Refining a minibinder against the ATP synthase epsilon chain

A phenylalanine on one of the target's beta strands offers a binder both an aromatic ring to cover and a backbone to pair with. The target is the epsilon chain of ATP synthase from Mycoplasmopsis, and the binder is a 71-residue miniprotein. All structures and effects on binding described here are computed, and none is measured.

Target sequence: MINRKTTYLKITTLQEIFFEGPVKSVTLRTKAGGAICLQPNRTPFFSTIDICELTINTPRDKDYKICSIGGGLVYADASNINIITDDIIFGKNINIERAKIDRDFALAQLEKFRDTKEEVQYEIKLRKALNRIDVYNRNNN

Starting binder sequence: DDESMERFLEIAEAALVAAEYGGDGVVDFSLSDADVIVVVDFDDDSVRLLRLLLKLLKKEVEREERRRRRR

That phenylalanine is the target's Phe46. The binder's first helix lies against Phe46 and Tyr75, its loop hydrogen bonds to the strand carrying Phe46, and its second helix crosses the target's Leu73 and Ile84. Each round makes substitutions in the template, the best binder so far.

Round 1 combines D1H and V39W, which are predicted to be tolerated, with no real change in rank. His1 keeps the binder's N-terminal backbone hydrogen bond to the target's Asn80. In the loop, Val39 touches the target's Ala32 and Phe45 and hydrogen bonds through its backbone to Phe46 and Ser47, whereas Trp39 keeps only Ala32. The contacts do not explain why this loss costs so little. The template stays.

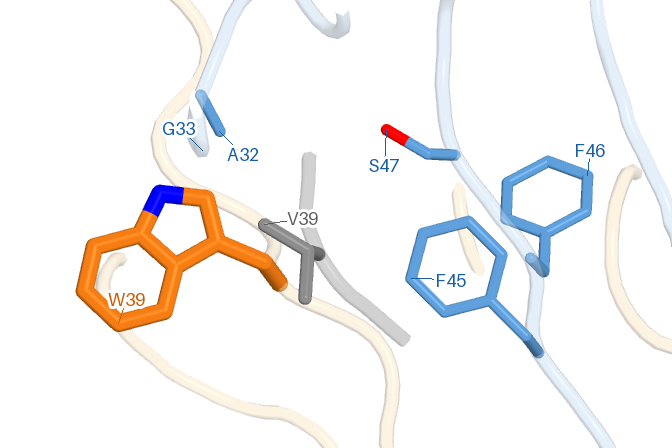
V39W beside target Ala32, Phe45, Phe46 and Ser47, with the old side chain gray, the new one orange and target residues blue. Here and below, any dashes link polar atoms that lie close in one sampled model; the text follows the consensus of the predictions, so the two can differ.

In round 2, L53M with L57F ranks lower. Both lie in the second helix. Met53 keeps the leucine's contacts with the target's Leu73, Ile84, Thr85 and Asp86 but loses Gly72, and Phe57 meets Ile84 just as Leu57 does. The longer chain and the ring find no new partners and may fit less comfortably. Neither is kept.

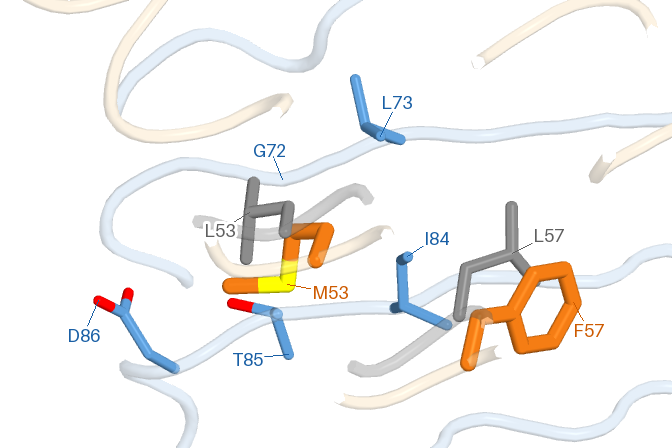
L53M and L57F with target Gly72, Leu73, Ile84, Thr85 and Asp86.

Round 3 brings D1N, A12W and D35W, and the design ranks far lower, with no reliable placement on the target. In the template, Asp1 bonds to the target's Asn80, the loop's Asp35 grazes Pro44, and Ala12 in the first helix sits against Phe46. A tryptophan may be too large for the alanine's space, though the other substitutions could share the blame.

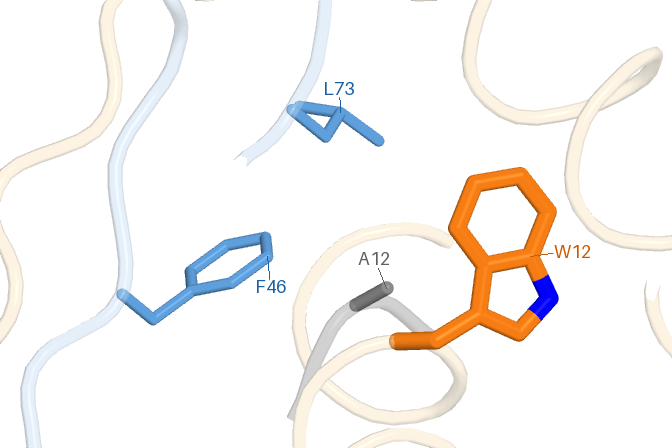
A12W near target Phe46 and Leu73.

E64L, in round 4, leaves the rank about level. Glu64, late in the second helix, forms a salt bridge with the target's Lys10, which leucine only brushes. That charge pair seems dispensable, perhaps because water competes for it and the binder's Glu60 also pairs with Lys10. With nothing gained, the template retains Glu64.

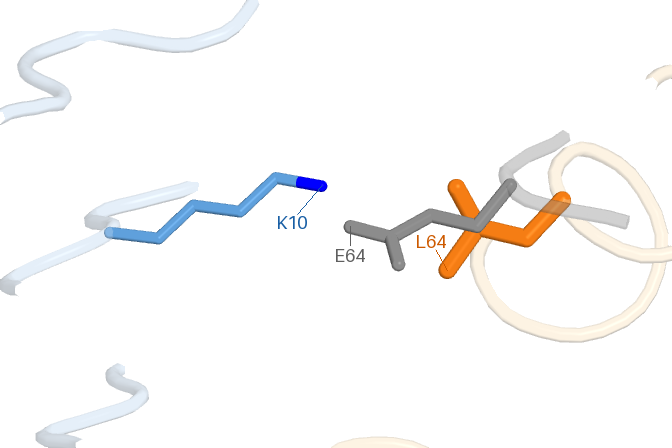
E64L next to target Lys10.

Round 5 pairs R7M with L53K and is predicted to be severely damaging. No dependable bound arrangement emerges. Methionine cannot reproduce the hydrogen bond from the binder's Arg7 to the target's Tyr75, and Lys53 brings a charge to where leucine lies against the target's nonpolar Leu73 and Ile84. Either could be responsible, and both are dropped.

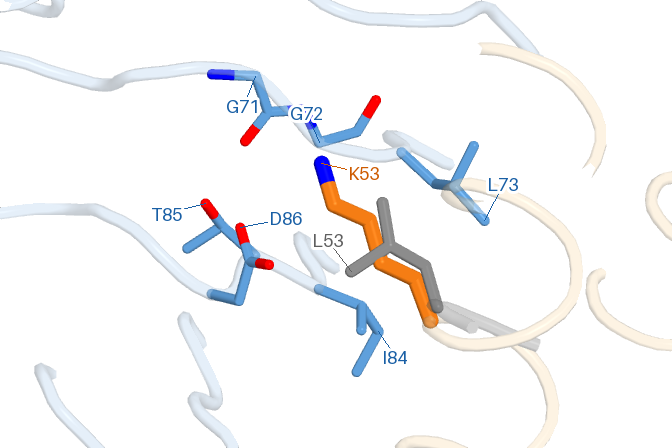
L53K near target Gly72, Leu73, Ile84 and Asp86, with the variant laid onto the earlier design's pose.

With L56K and L57P, round 6 ranks below the template. The binder's Leu56 rests on the target's Leu14 and Ile84, but lysine only skims Leu14 and Gln15. Pro57 gives up the leucine's contact with Ile84 and, lacking a backbone NH, probably disturbs the second helix. The salt bridge from the binder's Glu60 to Lys10 also disappears, and new contacts from Leu49 and Leu52 do not compensate.

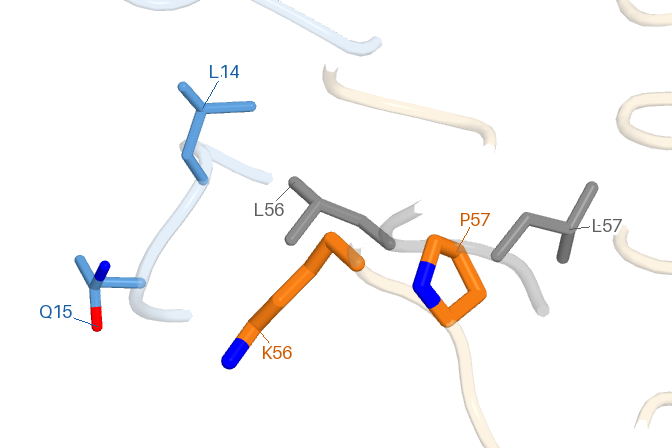
L56K and L57P near target Leu14 and Gln15, with the old binder laid onto the new pose.

Round 7 makes the single substitution M5N, which ranks higher. Met5 in the first helix merely leans against the target's Asn82, whereas Asn5 hydrogen bonds to it. The binder's Phe8 also gains contact with Ile83, although Ser4 loses a hydrogen bond to Asp77. A short amide plausibly suits this polar edge better than a long nonpolar chain. Asn5 enters the template.

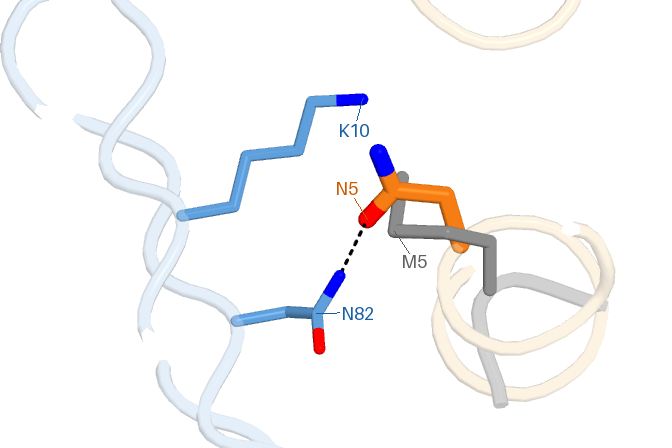
M5N with target Lys10 and Asn82.

Round 8 tests S4N, and it is predicted to be damaging. The binder's Ser4 touches the target's Asn80 and hydrogen bonds to Asn82. Asparagine touches Tyr75 and Asn80 but loses that bond, and the bonds from the binder's Asp1 to Asn80 and Asn5 to Asn82 vanish too. The larger side chain seems to upset a closely spaced polar network, so serine stays.

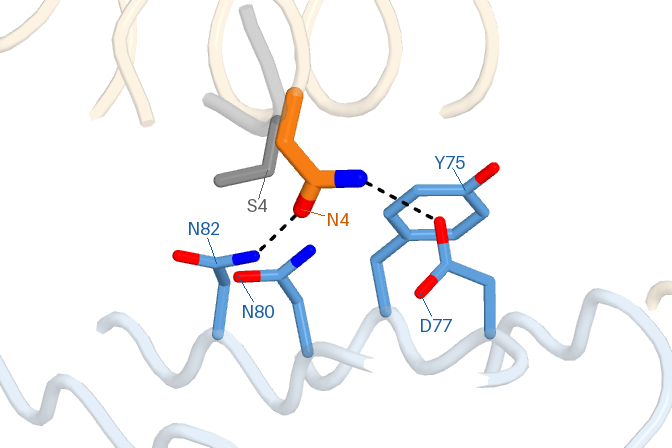
S4N among target Tyr75, Asp77, Asn80 and Asn82.

D45E and L53G, together in round 9, are predicted to be advantageous. Near the start of the second helix, Asp45 scarcely reaches the target. The longer glutamate forms salt bridges with the target's Lys31 and Arg127, despite coming near the negative Asp50. Gly53 surrenders the leucine's packing and only grazes Leu73 and Ile84, while the binder's Leu49 gains Thr48 and Leu50 trades Leu73 for Phe46 and Thr48. Removing bulk may let the helix settle differently, but the two effects cannot be separated. Both are carried forward.

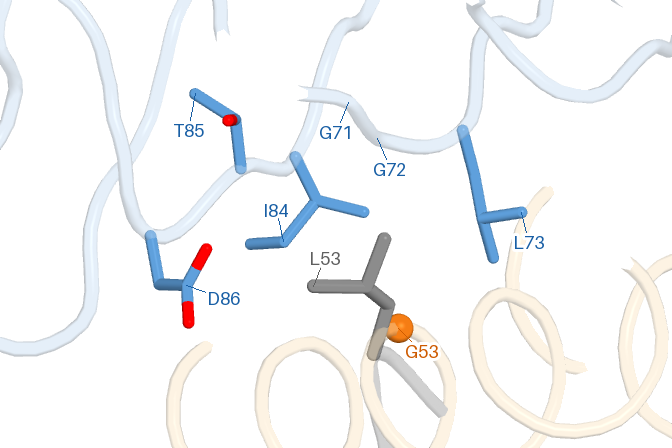
L53G facing target Gly72, Leu73, Ile84, Thr85 and Asp86.

Round 10 introduces I11V, V40Y and K59L, and ranks much lower. Shortening Ile11 in the first helix preserves contact with the target's Phe46 but loses Tyr75, and the binder's Arg7 no longer bonds to that tyrosine. In the loop, Val40 fits against Phe46 and Thr48, while Tyr40 makes only glancing contact with Ala32 and Thr48. Leu59 in the second helix loosens the lysine's contact with Leu14. Thinner packing around the target's aromatic rings is a likely cause, and the template is unchanged.

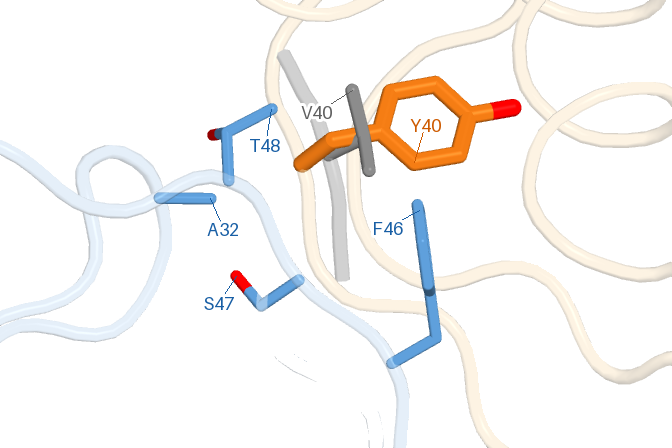
V40Y near target Ala32, Phe46, Ser47 and Thr48.

In round 11, D41P alone is predicted to be strongly damaging. The loop's Asp41 touches the target's Ala32. Proline keeps that contact and adds Lys31, which the binder's Leu49 now reaches as well, so the contacts do not account for the drop. Proline may restrict the loop's backbone unfavorably, or the negative charge may be missed near Lys31. Asp41 remains.

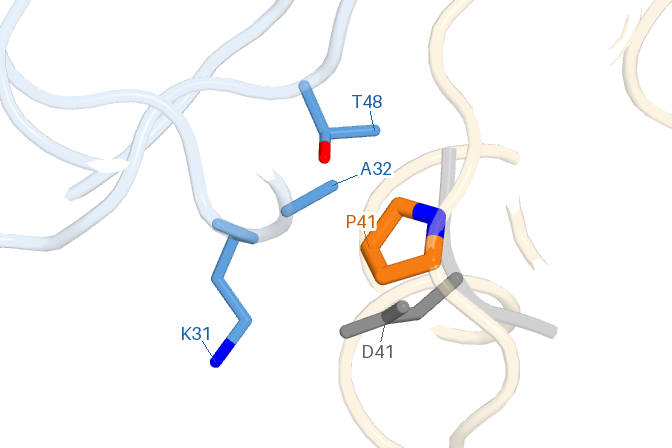
D41P beside target Lys31, Ala32 and Thr48.

N5Q with E45W is predicted to be tolerated in round 12, ranking about the same. Gln5 loses the asparagine's hydrogen bond to the target's Asn82. Trp45 exchanges the glutamate's salt bridges for packing against Lys31, Asp50, Ile51 and Ile124. Meanwhile, the binder's Ser4 switches its bonding from Asn82 to Asp77 and Asn80, and Arg7 loses its bond to Tyr75. Gains and losses may cancel, and neither substitution is adopted.

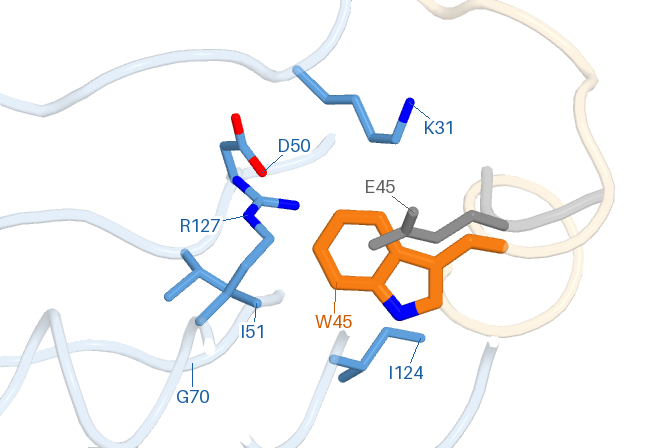
E45W with target Lys31, Asp50, Ile51, Ile124 and Arg127.

Round 13, with D2Y and R63T, ranks lower. Binder position 2 has no lasting target contact as either residue. Arg63 in the second helix hydrogen bonds to the backbone of the target's Leu14, which the short threonine does not reach. The binder's Arg48 gains a salt bridge with Asp86, but Arg7 loses its bond to Tyr75, and Phe8 and Val40 lose some packing. These scattered changes suggest a small, unfavorable shift of the binder.

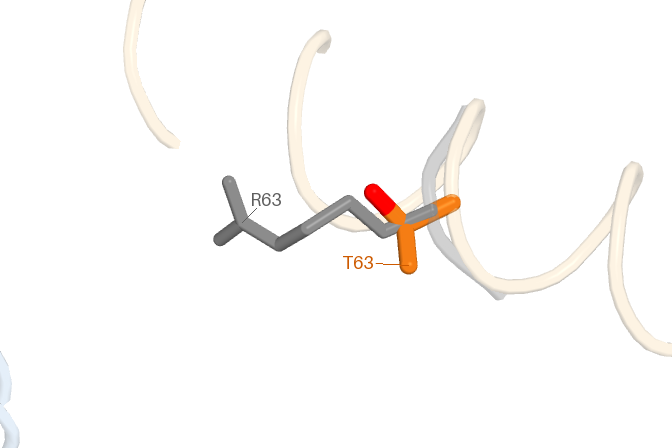
R63T, with the old binder laid onto the new pose and no target residue close enough to be drawn.

Round 14 groups F8L, L56Q and E64A, and ranks far below the template. The binder's Phe8 spans the target's Phe46, Leu73, Val74, Tyr75, Asn82, Ile83 and Ile84, while leucine reaches only Phe46 and Tyr75. Gln56 keeps Ile84 but loses Leu14, Thr85 and Asp86, and Ala64 drops the salt bridge to Lys10. The binder's Ser4 and Asn5 also let go of Asn82. Since round 4 loses the same salt bridge at little cost, positions 8 and 56 are the likelier culprits.

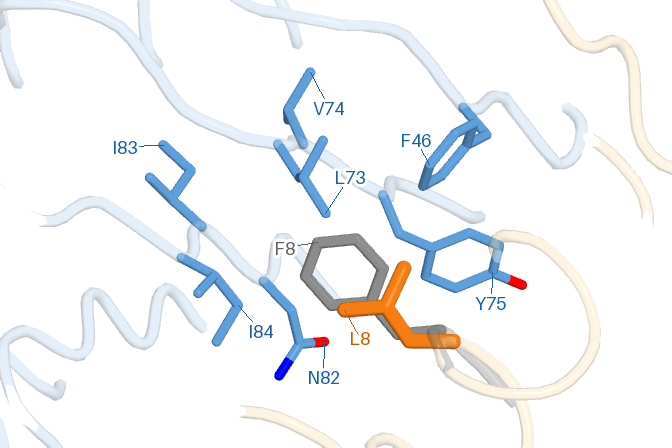
F8L amid target Phe46, Leu73, Val74, Tyr75, Asn82, Ile83 and Ile84.

For round 15, the substitutions are N5Q, I11E and A12F, a set predicted to be highly damaging. The binder's position becomes too uncertain to read contacts from. In the template, Asn5 bonds to the target's Asn82, Ile11 covers Phe46 and Tyr75, and Ala12 abuts Phe46. Gln5 appears in a tolerated pair in round 12, so suspicion falls on placing a charge against the rings and, as in round 3, enlarging position 12.

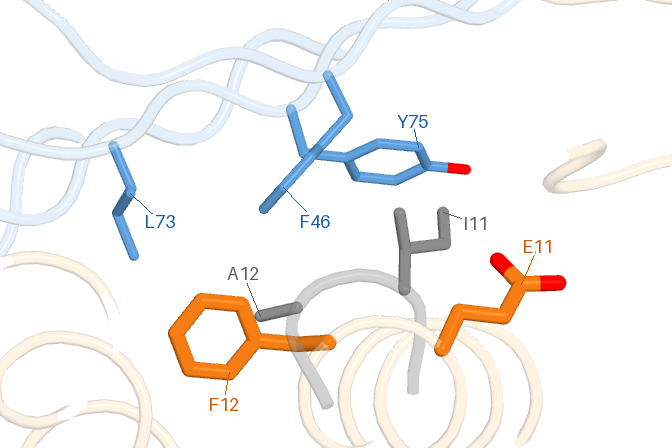
A12F and I11E near target Phe46, Leu73 and Tyr75.

Round 16 combines I37N, L54I and L56M, and the design ranks higher. In the loop, Asn37 preserves the isoleucine's contact with the target's Phe45 and its backbone hydrogen bonds to Pro44 and Phe46. Ile54, like the leucine, only brushes Leu73. Met56 retains Leu14, Ile84, Thr85 and Asp86 and adds Thr13, perhaps because its flexible chain follows the surface better, although no variant isolates it. The gain comes despite losing the Asn5 bond to Asn82, the Lys59 contact with Leu14 and the Glu60 salt bridge with Lys10. All three substitutions are kept.

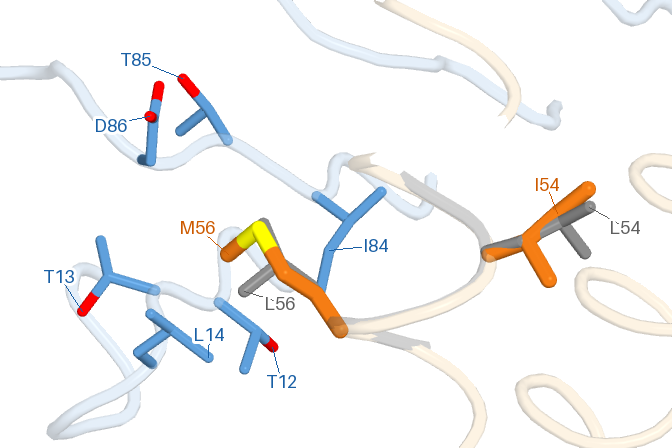
L56M and L54I with target Thr12, Thr13, Leu14, Ile84, Thr85 and Asp86.

This design is the best overall. It carries M5N, I37N, D45E, L53G, L54I and L56M, ranks far above the starting binder, and has a confidently predicted interface.

Final binder sequence: DDESNERFLEIAEAALVAAEYGGDGVVDFSLSDADVNVVVDFDDESVRLLRLGIKMLKKEVEREERRRRRR

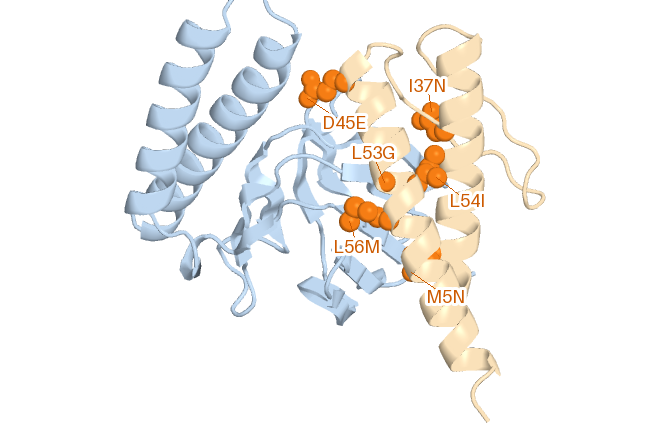
The final complex, with the target pale blue, the binder pale orange and side chains that differ from the start as orange spheres.

Against this target, the predictions favor nonpolar cover for the surface around Phe46, Leu73, Tyr75 and Ile84. The binder supplies it with an aromatic Phe8, a branched Ile11, a small Ala12 and a compact Val40, while Arg7 hydrogen bonds to Tyr75 and the backbone at positions 37 and 39 pairs with the target's strand. In the second helix, the preferred combination has glycine at 53, methionine at 56 and leucine at 57, though each is tested only alongside other changes.

At the edges, the predictions favor serine at binder position 4 and asparagine over methionine at 5, both near the target's Asn82. Glutamate at 45 suits the target's Lys31 and Arg127, although tryptophan there is tolerated in one pairing, and the salt bridges to Lys10 appear optional. The clearest things to avoid are proline at 41 and asparagine at 4. Combined substitutions also argue against a large ring at 12 or 40, a smaller residue at 8, a charge at 11 or 53, a polar residue at 56 and proline at 57.